Student: The target is a MazG-like nucleotide pyrophosphohydrolase from Fromanvirus. Its site is largely helical, mixing acidic and aromatic residues.

Target sequence: MPEYPANLPIKTLEDIERYAAEADRSNINVLDPTACNNNRARWSAAALHTYAKTVGAEDVEQAISDMLGDLLHLCDAAKLDFSELYDQGRWHYAAELGGE

Starting antibody Fv, numbered sequentially along each chain: VH: QVQLQQSDAELVKPGASVKISCKASGYNFTNFVLHWAKQKPEQGLEWIGYILPKYGLIKYNEKFKGKATLTADKSSSTAYMQLNSLTSEDSAVYFCKRTGRSHWGQGTTLTVSS VL: DIQMTQSPASLSVSVGETVTITCRASENIDDVLAWYQQKQGKSPQLLVYAASKLADGVPSRFSGSGSGTQYSLKINSLQSEDFGSYYCQHRTAEGITFGGGTRLEIK

How do they meet?

Tutor: All structures and outcomes here are computed predictions, untested by experiment. VH loops surround target Q88, W91 and H92 and reach E84, while VL meets target D76, K79, S83 and D87. The best design so far serves as the template for each new one.

Student: What does VH F32Y do?

Tutor: Computed binding stays about level, so the template stands. In CDR-H1, phenylalanine rests against target Q88, whereas tyrosine only grazes it.

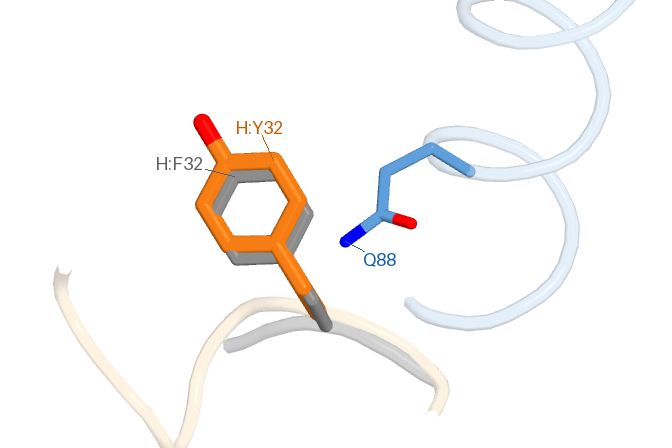
VH F32Y beside target Q88, with the old side chain gray, the new one orange and target residues blue. The close-ups each come from a single predicted structure, whose polar contacts are dashed; only those that persist from model to model count as bonds in the text.

Student: And VH G100V, in CDR-H3?

Tutor: Computed binding goes up, and this becomes the template. Glycine offers a backbone hydrogen bond to target E84; valine instead nestles against E84 and L85. Neighbouring VH R101 gains contact with target L80 and a backbone hydrogen bond to E84. The small hydrophobic side chain probably fills empty space.

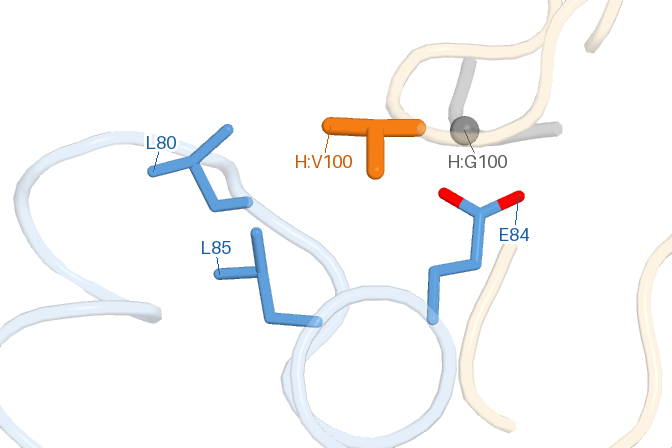
VH G100V with target L80, E84 and L85.

Student: What about VH K54E/Y55F with VL Y49D?

Tutor: This is expected to be a much weaker binder. In the template, VH Y55 hydrogen-bonds to target H92 and E96, VH K54 skims H92, and VL framework residue Y49 lies against target D81. The design cannot be placed reliably. Losing the hydroxyl and adding acids near an acidic surface could both hurt.

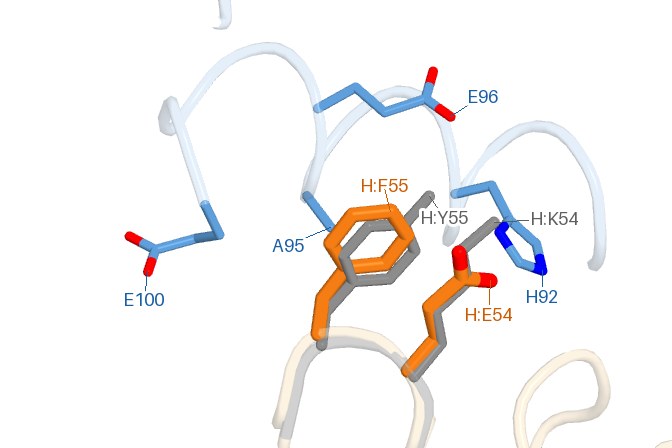
VH K54E/Y55F with target H92, A95, E96 and E100.

Student: How does VH L52F/R101L with VL Y49W/R91V fare?

Tutor: Computed binding drops sharply. The template's VH L52 touches target W91 and H92, and VL Y49 touches D81. VH R101 hydrogen-bonds to the target backbone at A78 and K79, while VL R91 bonds to target S83 and forms a salt bridge with D87. Hydrophobic side chains cannot replace those arginine bonds, but with no dependable structure, blame remains unassigned.

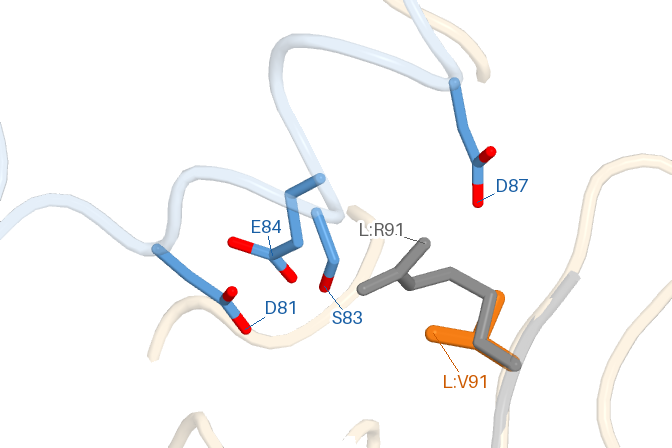
VL R91V, laid onto the template's pose, with target D81, S83, E84 and D87.

Student: And VH V33H alone?

Tutor: A far weaker binder is expected. This CDR-H1 valine sits against target W91, its backbone hydrogen-bonded to Q88. The new arrangement is uncertain, but histidine may be too large or polar there.

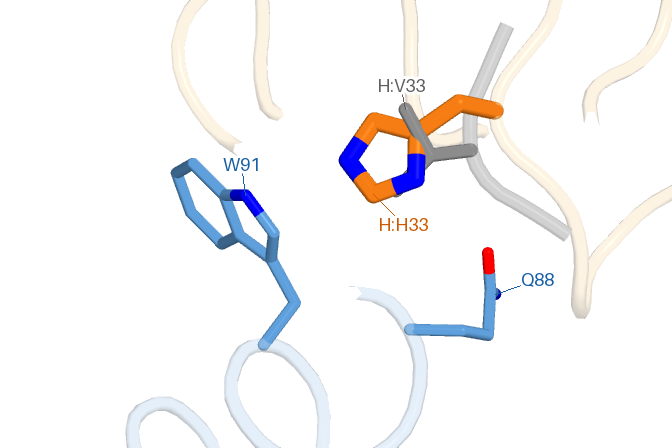
VH V33H with target Q88 and W91.

Student: What comes of VH S102R with VL K53H/A93Y?

Tutor: Computed binding is essentially unchanged, so none is kept. VH S102 hardly reaches target E84, whereas arginine forms salt bridges with D81 and E84. VL Y93 keeps alanine's backbone bond to target W91 and adds packing against R90 and W91. Meanwhile, VL H53 trades a salt bridge with target D76 for a hydrogen bond. Gains and losses may cancel.

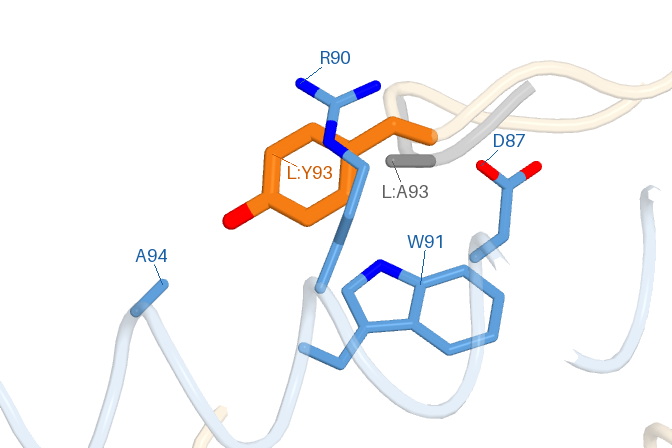
VL A93Y with target D87, R90, W91 and A94.

Student: What about VH V33W?

Tutor: Computed binding falls steeply. No trustworthy complex emerges to show what replaces valine's contacts with target Q88 and W91. Together with the histidine result, this suggests there is too little room for a ring.

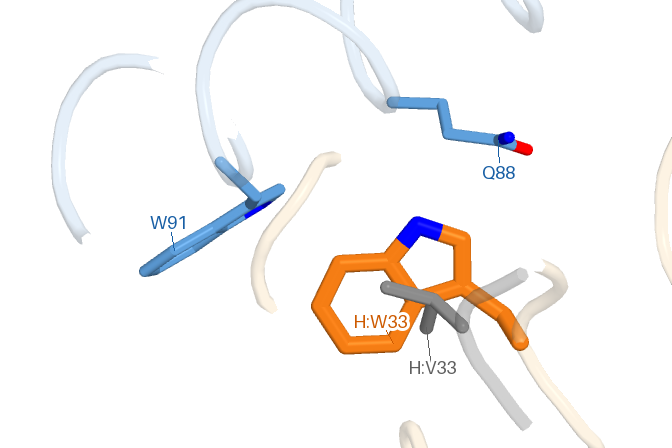
VH V33W with target Q88 and W91.

Student: And VH N31H/H35I/V100N/R101M?

Tutor: It is expected to bind much more weakly. In the template, VH N31 makes backbone bonds to target Q88 and H92, VH H35 touches W91, VH V100 covers E84 and L85, and VH R101 grips the target backbone. All are changed together and the design's placement is unclear, so no single cause stands out.

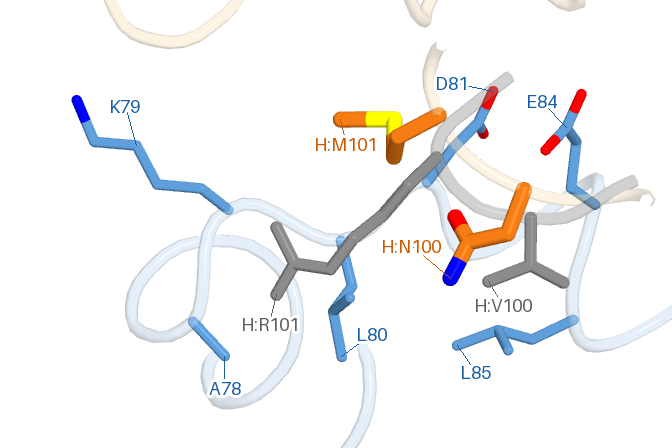
VH V100N/R101M with target A78, K79, L80, D81, E84 and L85.

Student: What does VL R91T do?

Tutor: Computed binding goes down a long way. The complex is poorly defined, but threonine is probably too short to reproduce this CDR-L3 arginine's contacts with target S83, E84 and D87.

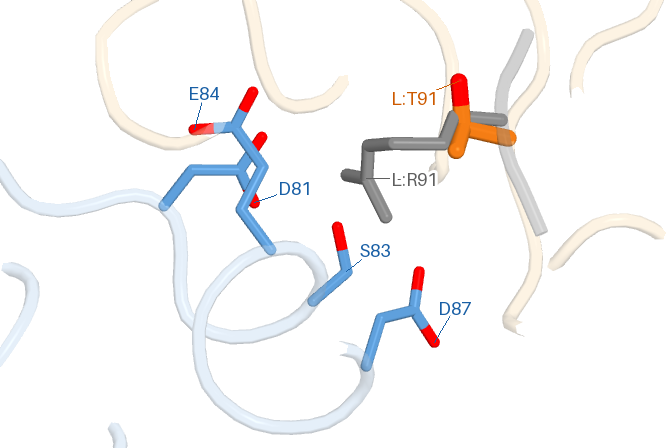
VL R91T with target D81, S83, E84 and D87.

Student: How about VH Y50I with VL A50H/R91N?

Tutor: Again a much weaker binder is expected. VH Y50 leans on and hydrogen-bonds to target W91 in the template, while VL A50 scarcely meets D81. The new contacts cannot be read. Shortening VL R91 is a plausible cause, given the threonine result, though it is not isolated here.

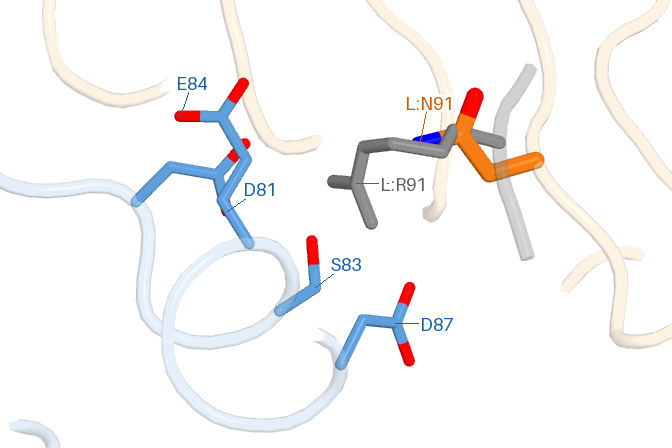
VL R91N, laid onto the template's pose, with target D81, S83, E84 and D87.

Student: And VH V33I/Y50F/L52V?

Tutor: Computed binding holds roughly steady, and the template stays. VH I33 keeps valine's contacts and adds packing against target Q88. VH F50 still touches target W91 but loses its hydrogen bond, and the shorter VH V52 withdraws from W91 and H92. Nearby contacts shift both ways, and these conservative substitutions seem tolerated together.

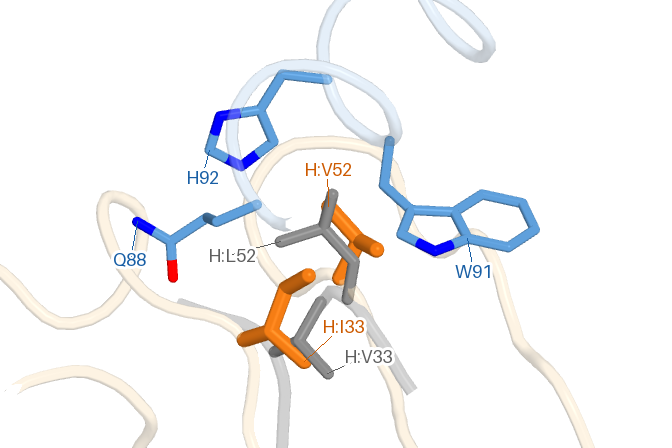
VH V33I/L52V with target Q88, W91 and H92.

Student: What happens with VH F32Y and VL R91H/T92S/A93L?

Tutor: This is expected to be a stronger binder, and it becomes the template. VL L93 exchanges alanine's backbone bond to target W91 for packing against D87, R90 and W91. VL H91 loses the D87 salt bridge but still hydrogen-bonds to target S83 and touches E84, so arginine is not indispensable. VL residue 92 stays peripheral, VH residue 32 stays against target Q88, and VH V33 loses its bond to Q88. The leucine may supply the gain, but no design isolates it.

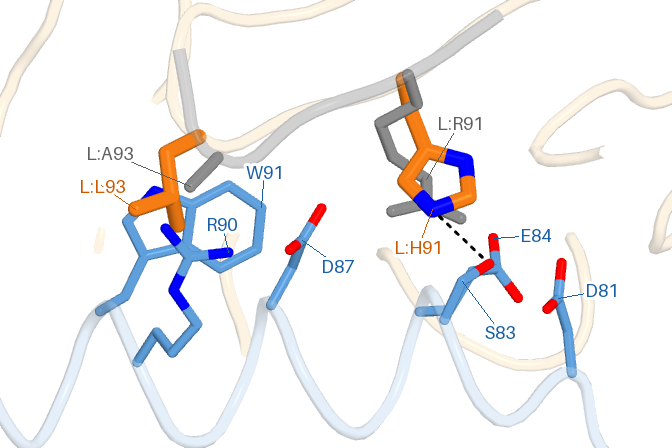
VL R91H/A93L with target D81, S83, E84, D87, R90 and W91.

Student: And VH Y55F/L57Y with VL L93K?

Tutor: Computed binding goes down greatly. VH F55 retains much of tyrosine's packing but loses the hydrogen bonds to target H92 and E96. VH Y57 only brushes target W91, where leucine sits snugly. VL K93 gains a backbone bond to target W91 but leaves D87. Both designs containing VH Y55F fare badly, which suggests the hydroxyl matters, although both carry other substitutions.

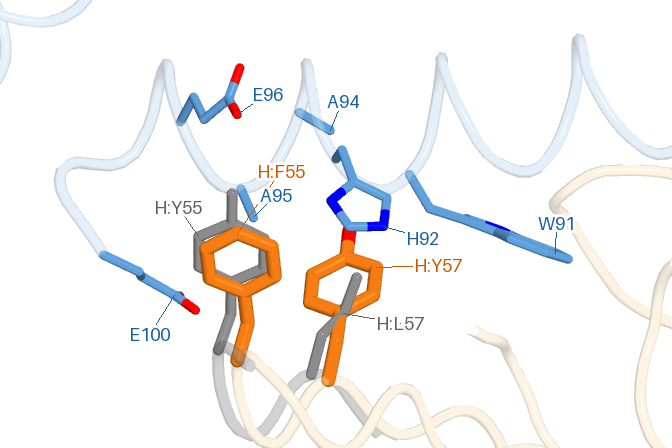
VH Y55F/L57Y with target W91, H92, A94, A95, E96 and E100.

Student: What about VH Y50A/T99F with VL S92T?

Tutor: Computed binding rises, making this the template. VH T99 makes only glancing contacts, whereas phenylalanine lies against target E84 and D87. VH A50 gives up tyrosine's hydrogen bond but still touches target W91, and VL residue 92 returns to threonine, still peripheral. VH V33 regains its bond to target Q88 and VH L57 reaches A95, though VL L93 leaves D87. Adding one ring while removing another may improve the fit.

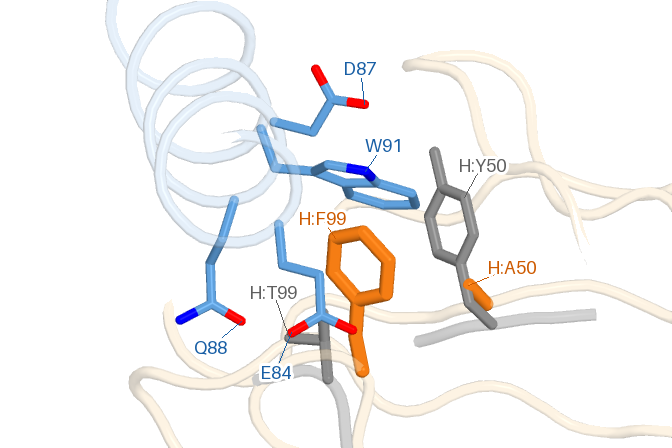
VH Y50A/T99F with target E84, D87, Q88 and W91.

Student: And VH Y55R?

Tutor: A weaker binder is expected, so it is not kept. Tyrosine lies along target H92, A95, E96 and E100, hydrogen-bonding to E96. Arginine forms a salt bridge with E96 and bonds to H92 and the E100 backbone, but approaches the positive target R40. That repulsion, plus packing lost at VH L57, F99 and V100, may outweigh the new bonds.

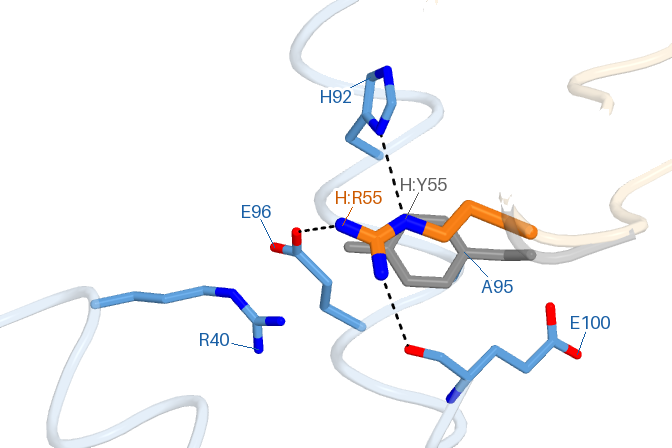
VH Y55R with target R40, H92, A95, E96 and E100.

Student: Which design is best overall?

Tutor: The one carrying VH F32Y/Y50A/T99F/G100V and VL R91H/A93L. It is expected to be a much stronger binder than the start, with moderate confidence in its predicted interface.

Its sequence: VH: QVQLQQSDAELVKPGASVKISCKASGYNFTNYVLHWAKQKPEQGLEWIGAILPKYGLIKYNEKFKGKATLTADKSSSTAYMQLNSLTSEDSAVYFCKRFVRSHWGQGTTLTVSS VL: DIQMTQSPASLSVSVGETVTITCRASENIDDVLAWYQQKQGKSPQLLVYAASKLADGVPSRFSGSGSGTQYSLKINSLQSEDFGSYYCQHHTLEGITFGGGTRLEIK

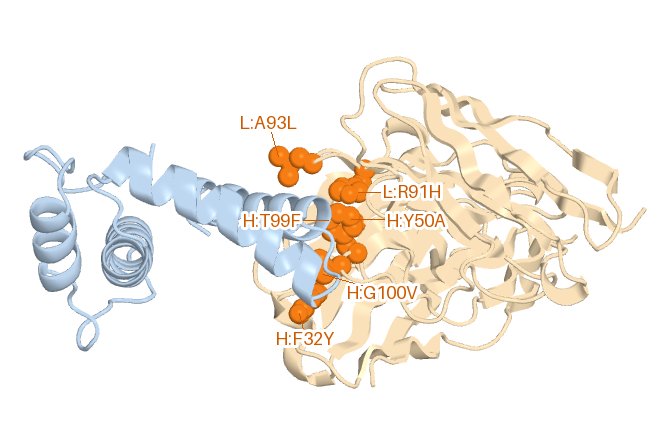
The final complex, with the target pale blue, the binder pale orange and side chains that differ from the start as orange spheres.

Student: What does this target want from a binder?

Tutor: The predictions favor close packing along its helix, even over acidic residues: valine at VH 100 and, less separably, phenylalanine at VH 99 cover target E84, L85 and D87. Around target W91 they favor aliphatic side chains, with valine or perhaps isoleucine at VH 33 and leucines at VH 52, VH 57 and VL 93.

For polar contacts, they favor tyrosine at VH 55 near target E96, and histidine or arginine at VL 91 to reach target S83 and D87. The best design also retains VH R101 and the salt bridges from VL K53 and D56 to target D76 and K79.

They disfavor rings at VH 33, short side chains at VL 91 and arginine at VH 55 near target R40. More tentatively, they argue against removing the VH Y55 hydroxyl or adding acids opposite this acidic site.